Scientist: The target is a colicin immunity protein from the Rhizobium/Agrobacterium group, possibly a single domain of it.

Target sequence: MSIYGHWEVHVDAEDFFRMKRISITPDAAVEVCRLATERGLLISRIEGGLGDARGFESRLDCIWDGDDPPVDCHRMHQNNFHAATYVREKAGSHNAFVILAVPFDRTG

Starting minibinder: NNEENIIDIEPMRVVFEADGKEAVLDVIKKEYKDGSVEVDVSYKNVPEKILAVVQSLIDSRKLKRFVLTKLIRKALQ

The two are predicted to dock like this:
């Protein structure tokens, strides 16, 4: 296992749901936000930045905070839609994103 | 601390503006098989109050990317 694999910018949204602590392309991040709803996940944080072979660099001018669980399904859908909108708005100046998604009904 | 004994690595590179300059904070948290944690910190143009946040998170064992970025943003306000 290579330690450099932790820093690759992934193009496939499905990698987000299978792996921990990856950065993903803007298109993949938009898709993650849309797919999260059907998976019962609330997008609670997005950070945009610059990613390359050496890793992901978080830019504090590109932070989006979502709702905190628990929320109902309607609120989860609205939240995740807004998350995707934010990624689209920032995609022109940021080439990589990291996302925190949590179960929408989590009580802890 | 042998690299083959590393079971997790969490790189946390954060770039922000502080005091009119571009600040770069590069933190790498390594977890080893025996449960020990090593944190490597390098920085450029990072104010002391931000470095204090990093040290506090290391000492309290709460160092994680989203906790770090949240507290840095709060400290800069």
């Amino acid at each position: 296992m290579s330690i450099y694999g932790h820093w690759e910018v992934h193009v496939d949204a499905e990698d987000f749901f299978r792996m921990k602590r990856i950065s993903i392309t803007p298109d993949a991040a938009v898709e993650v936000c849309r797919l999260a709803t059907e998976r019962g996940l609330l997008i609670s944080r997005i950070e945009g930045g610059l990613g390359d072979a050496r890793g992901f660099e978080s830019r504090l001018d590109c932070i989006w905070d979502g709702d905190d669980p628990p929320v109902d399904c309607h609120r989860m859908h609205q939240n995740n839609f807004h998350a995707a909108t934010y990624v689209r708005e920032k995609a022109g100046s940021h080439n990589a994103f990291v996302i925190l998604a949590v179960p929408f009904d989590r009580t802890g | 601390n042998n690299e083959e004994n590393i079971i997790d690595i969490e790189p946390m590179r954060v770039v922000f503006e502080a005091d009119g300059k571009e600040a770069v904070l590069d933190v790498i948290k390594k977890e080893y098989k025996d449960g020990s944690v090593e944190v490597d910190v390098s920085y450029k143009n990072v104010p002391e109050k931000i470095l204090a946040v990093v040290q506090s998170l290391i000492d309290s064992r709460k160092l994680k990317r989203f906790v770090l970025t949240k507290l840095i943003r709060k400290a800069l306000q």

Colleague: Every structure and binding outcome here is a prediction from modeled complexes, with nothing measured.

Scientist: The first step is R13S/F66I. Binder R13 lies against target E57 and pairs backbones with S58. Binder F66 rests on target R45, E47, V98, I99 and L100. What happens?

Colleague: Predicted binding is reduced, and no reliable pose emerges. Isoleucine may cover that broad patch less well than a ring, but either swap could be responsible. The starting design remains the parent, the best so far on which each step builds.

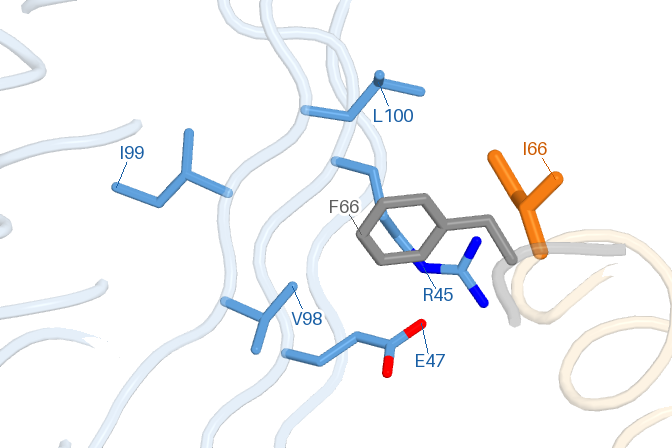
F66I beside target R45, E47, V98, I99 and L100, with the old side chain gray, the new one orange and target residues blue. Here and below, any dashes link polar atoms that lie close in one sampled model; the description keeps to bonds found in a majority of the models.

Scientist: What about R13E/I72L? Binder R13 also sits near target R54, and I72, in the binder's second helix, touches target L60.

Colleague: This is a poorer predicted binder, again without a dependable pose. Glutamate might be repelled by target E57, or leucine might fit L60 differently.

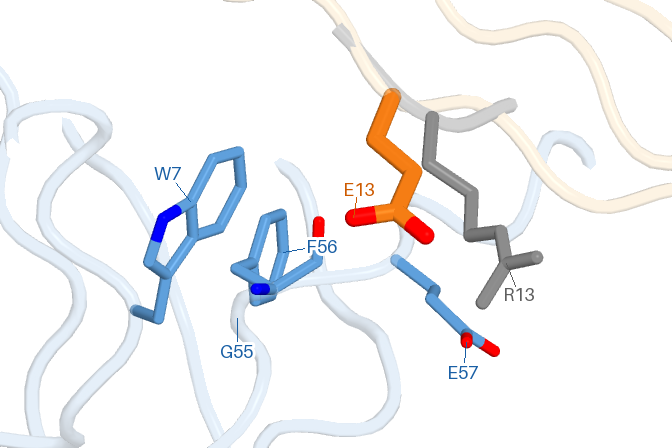
R13E with target W7, G55, F56 and E57.

Scientist: And F16I? That ring, on the binder's first strand, leans on target L60.

Colleague: The variant is less likely to bind, by the model. Isoleucine only grazes L60, and binder E17 replaces E22 as the salt-bridge partner of target R59. The smaller side chain probably lacks the reach.

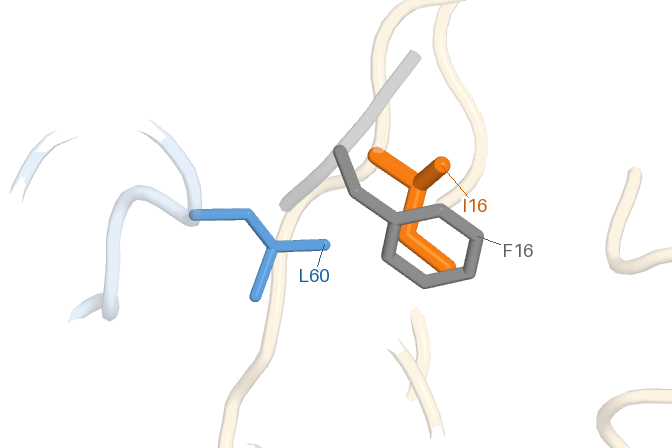
F16I next to target L60.

Scientist: R65L changes a residue in the binder's second helix that contacts target F56. How does it fare?

Colleague: Predicted binding improves, so R65L enters the parent. Leucine keeps F56 and adds target W7. Binder P11 gains a backbone hydrogen bond to W7, and binder E10 a salt bridge to target R21. A nonpolar side chain plausibly suits these aromatic surroundings better than a charged one.

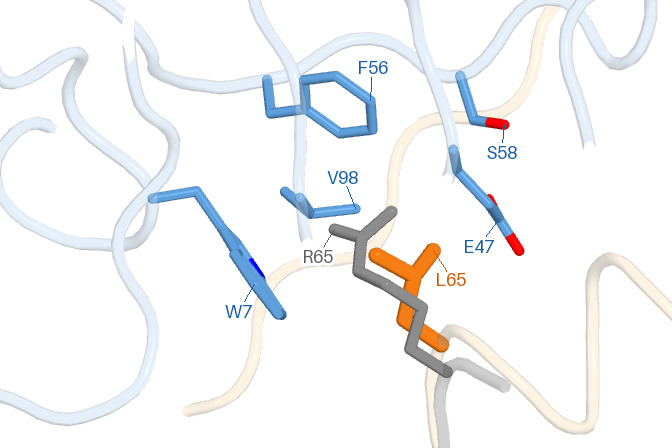
R65L among target W7, E47, F56, S58 and V98.

Scientist: Now I9T/V14E, both on the first strand. Binder I9 touches target M1 and H6, and V14 touches target L60.

Colleague: It is a much poorer predicted binder, with no trustworthy pose. Pressing a carboxylate against leucine could be costly, since it sheds water without gaining a partner, though I9T may contribute.

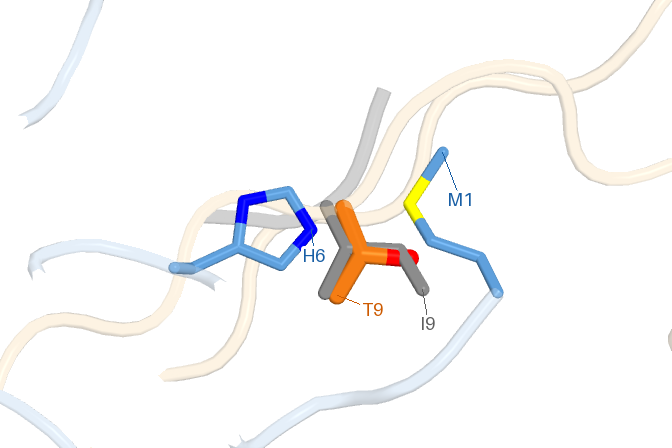
I9T overlaid on the parent's pose, with target M1 and H6.

Scientist: D19N alters a binder loop residue with no lasting target contact. What follows?

Colleague: Predicted binding is essentially unchanged, and the swap isn't kept. Asparagine also stays clear of the target, so this charge seems to matter little.

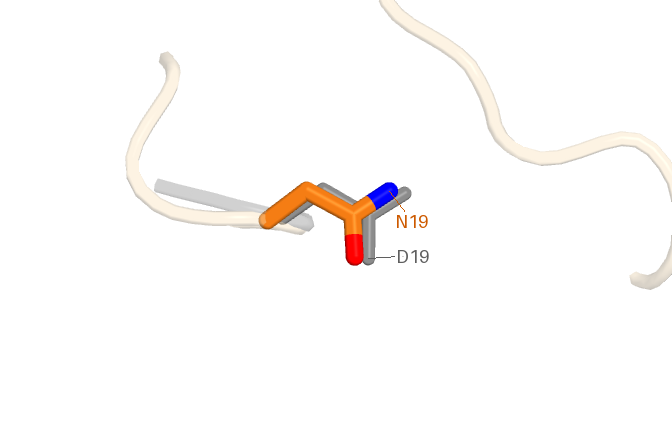
D19N, with no target residue near enough to draw.

Scientist: Take D8P/F66Y. Binder D8 forms a salt bridge with target R21, and F66 covers target R45, E47 and V98 through L100.

Colleague: By the model, binding becomes far less likely. Proline makes no stable contact, and binder E10 stops resting against R21. Tyrosine keeps most of the patch but loses I99. The missing salt bridge and the added hydroxyl are both plausible causes.

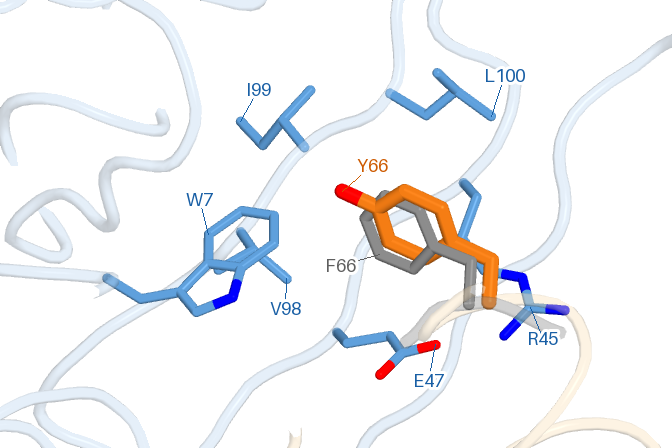
F66Y with target W7, R45, E47, V98, I99 and L100.

Scientist: What does E10D do? Binder E10 lies along target R21 and pairs with its charge.

Colleague: Predicted binding stays about level, so the parent stands. Aspartate preserves the packing and the salt bridge, suggesting that a shorter acid can serve.

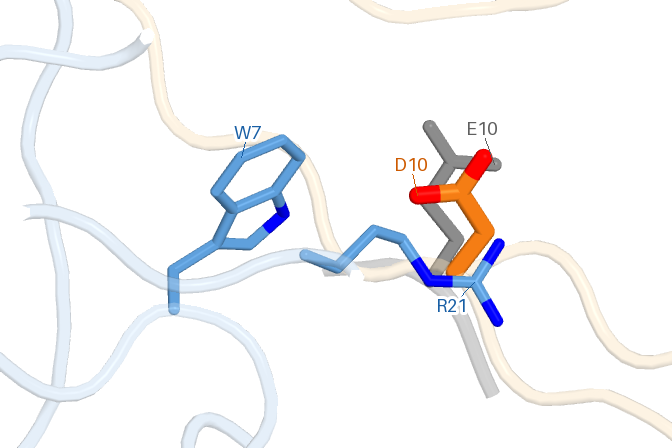
E10D near target W7 and R21.

Scientist: Then E10M/T69Q. Alongside that same E10, it changes binder T69, which hydrogen-bonds to target R45 and E47 and touches L60.

Colleague: Predicted binding falls sharply, and the model cannot place the binder with confidence. Methionine cannot form the salt bridge, and glutamine may be too long for threonine's hydrogen bonds. Their effects can't be separated.

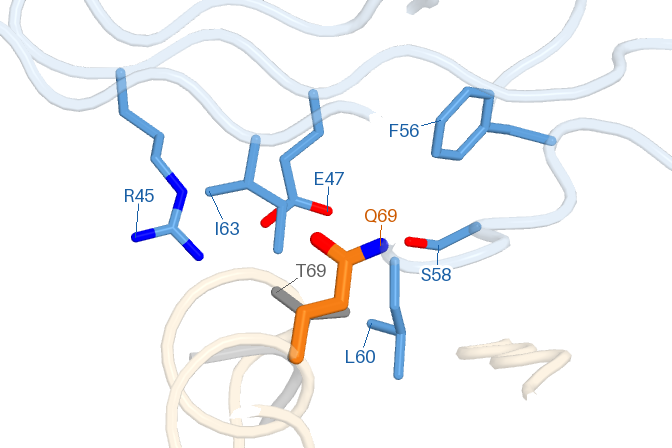
T69Q overlaid on the parent's pose, with target R45, E47, F56, S58, L60 and I63.

Scientist: How about D8W/F16H, at the binder residues that meet target R21 and L60, respectively?

Colleague: The pair makes a far poorer predicted binder, with an uncertain pose. Tryptophan trades charge for bulk, while histidine brings a polar ring to a greasy partner. Either might hurt.

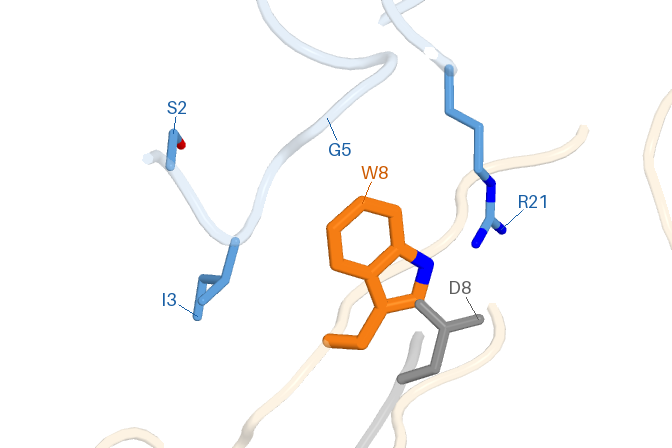
D8W with target S2, I3, G5 and R21.

Scientist: And D8S alone, again at the salt bridge to target R21?

Colleague: Predicted binding is reduced. Serine hydrogen-bonds to R21, but a neutral hydroxyl apparently cannot replace the attraction between opposite charges.

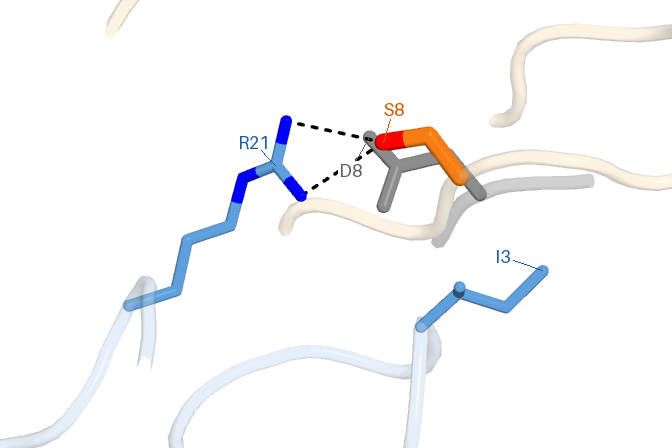
D8S beside target I3 and R21.

Scientist: What if that R21 partner becomes proline, with D8P by itself?

Colleague: This one is less likely to bind, by the model. Proline hardly reaches target R21, and binder E10 loses its hold on R21 too. Every replacement tried at position 8 removes the acid, a likely shared cause. The predicted drop is smaller than with D8P/F66Y, implying that tyrosine added a penalty there.

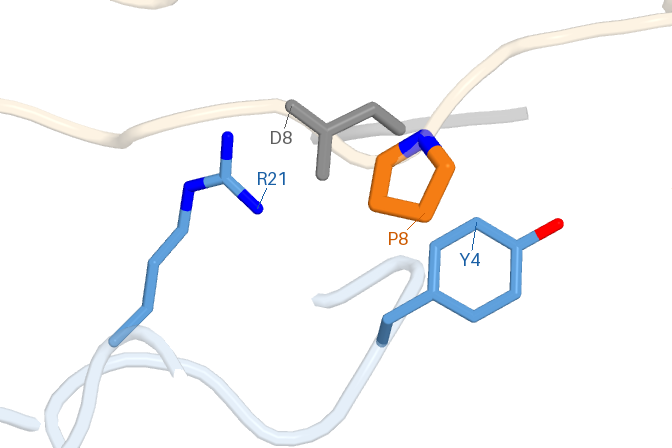
D8P beside target Y4 and R21.

Scientist: Consider K29R/R73Q. Binder K29, on the second strand, has no regular target contact, and R73, in the second helix, touches target I63.

Colleague: The result is a much better predicted binder, and both swaps join the parent. Q73 keeps I63, while R29 stays off the target. Binder K70 now lies against target R45 and forms a salt bridge with D65, and binder V15 gains a backbone hydrogen bond to target L60. Removing the charge at 73 may ease repulsion near R45 and let K70 settle in, but neither swap is tried alone.

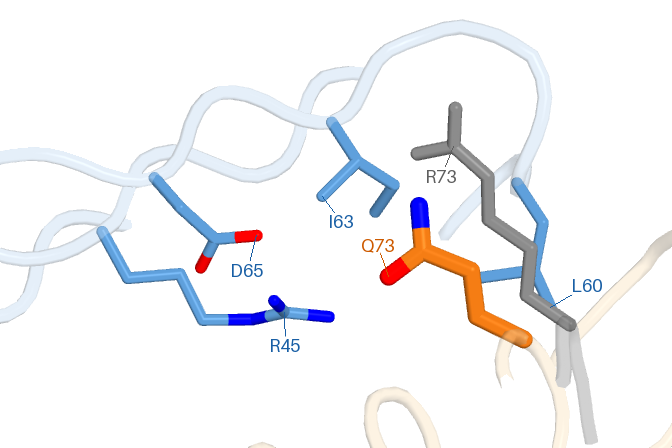
R73Q with target R45, L60, I63 and D65.

Scientist: What comes of F66V/T69E? Binder F66 spans the target patch around V98, and T69 hydrogen-bonds to target R45 and E47.

Colleague: Predicted binding is greatly reduced, with no convincing pose. Valine may leave the patch partly bare, and glutamate could repel E47.

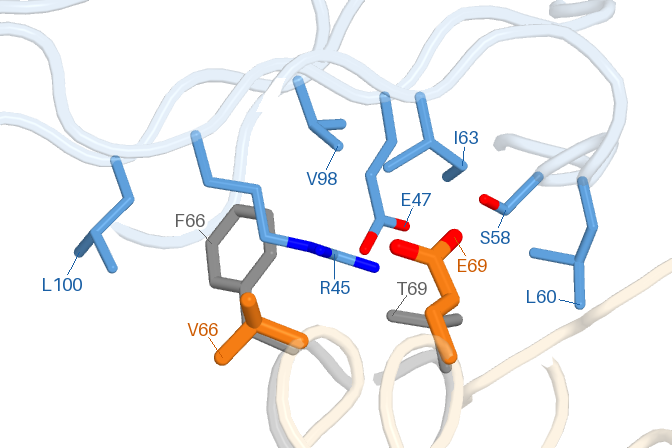
F66V/T69E overlaid on the parent's pose, with target R45, E47, S58, L60, I63, V98 and L100.

Scientist: And I9A/E10T? Binder I9 touches target H6 and makes a backbone hydrogen bond to it, while E10 has its salt bridge to target R21.

Colleague: The variant is about as likely to bind as the parent, by the model, and isn't carried forward. Alanine contacts target Y4, threonine hydrogen-bonds to R21, and binder Q73 gains a hydrogen bond to target R45. So neither the bulk at 9 nor the charge at 10 seems essential. That casts suspicion on V14E and T69Q in the earlier pairs, without isolating them.

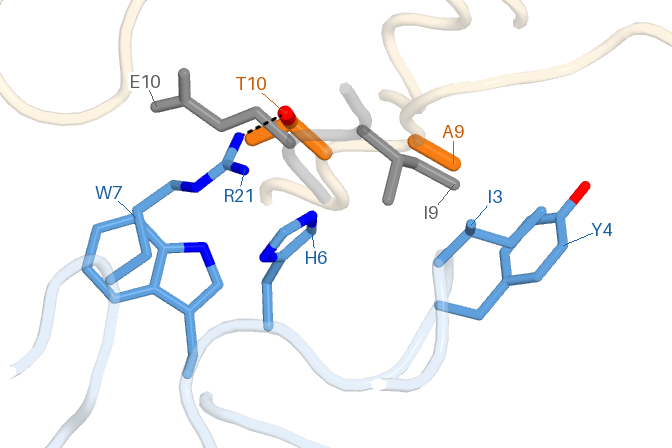
I9A/E10T with target I3, Y4, H6, W7 and R21.

Scientist: What about F16P/L65P? Binder F16 rests on target L60, and L65 on target W7.

Colleague: Predicted binding suffers heavily, and no credible pose is found. Proline lacks the backbone hydrogen that strands and helices use for bonding, so either swap could distort the binder as well as remove nonpolar contact.

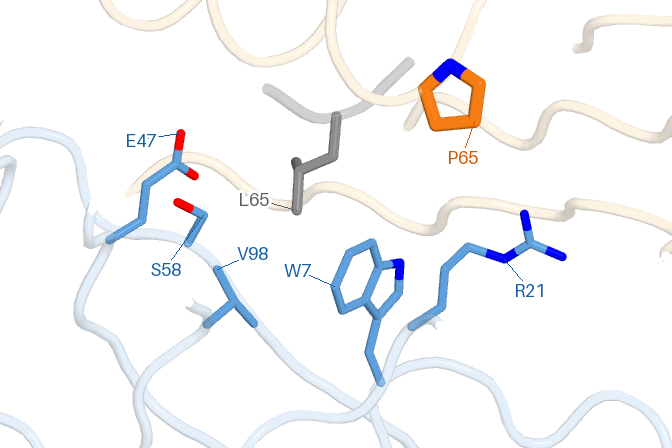
L65P overlaid on the parent's pose, with target W7, R21, E47, S58 and V98.

Scientist: Which design comes out best overall?

Colleague: The one carrying K29R/R65L/R73Q. It is a far better predicted binder than the starting design, with a confidently modeled interface.

Its sequence: NNEENIIDIEPMRVVFEADGKEAVLDVIRKEYKDGSVEVDVSYKNVPEKILAVVQSLIDSRKLKLFVLTKLIQKALQ

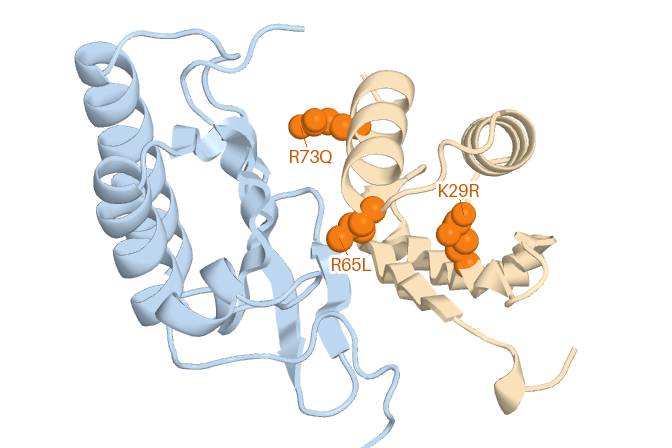
The whole final complex, with the target pale blue, the binder pale orange and side chains that differ from the start as orange spheres.

Scientist: So what does this target want from a binder?

Colleague: The predictions favor a strand whose backbone pairs with target S58 and L60 through binder R13 and V15, with R13 also attracting target E57. They favor nonpolar cover for target L60 from binder V14, F16 and I72, and an acid at binder position 8 for target R21. Positions 9, 10 and 19 look more forgiving.

On the helix, they favor leucine at 65 against target W7, phenylalanine at 66 over target V98 through L100, and a small hydrogen-bonding threonine at 69 for target R45 and E47. Neutral Q73, with K70 reaching target D65, also looks favorable, though it arrives together with K29R.

The predictions argue against losing the acid at 8 or shrinking F16. More tentatively, since the evidence comes from paired swaps, they disfavor replacing R13, F66 or T69, putting polar groups at 14 or 16, and introducing proline within the contacting strand or helix.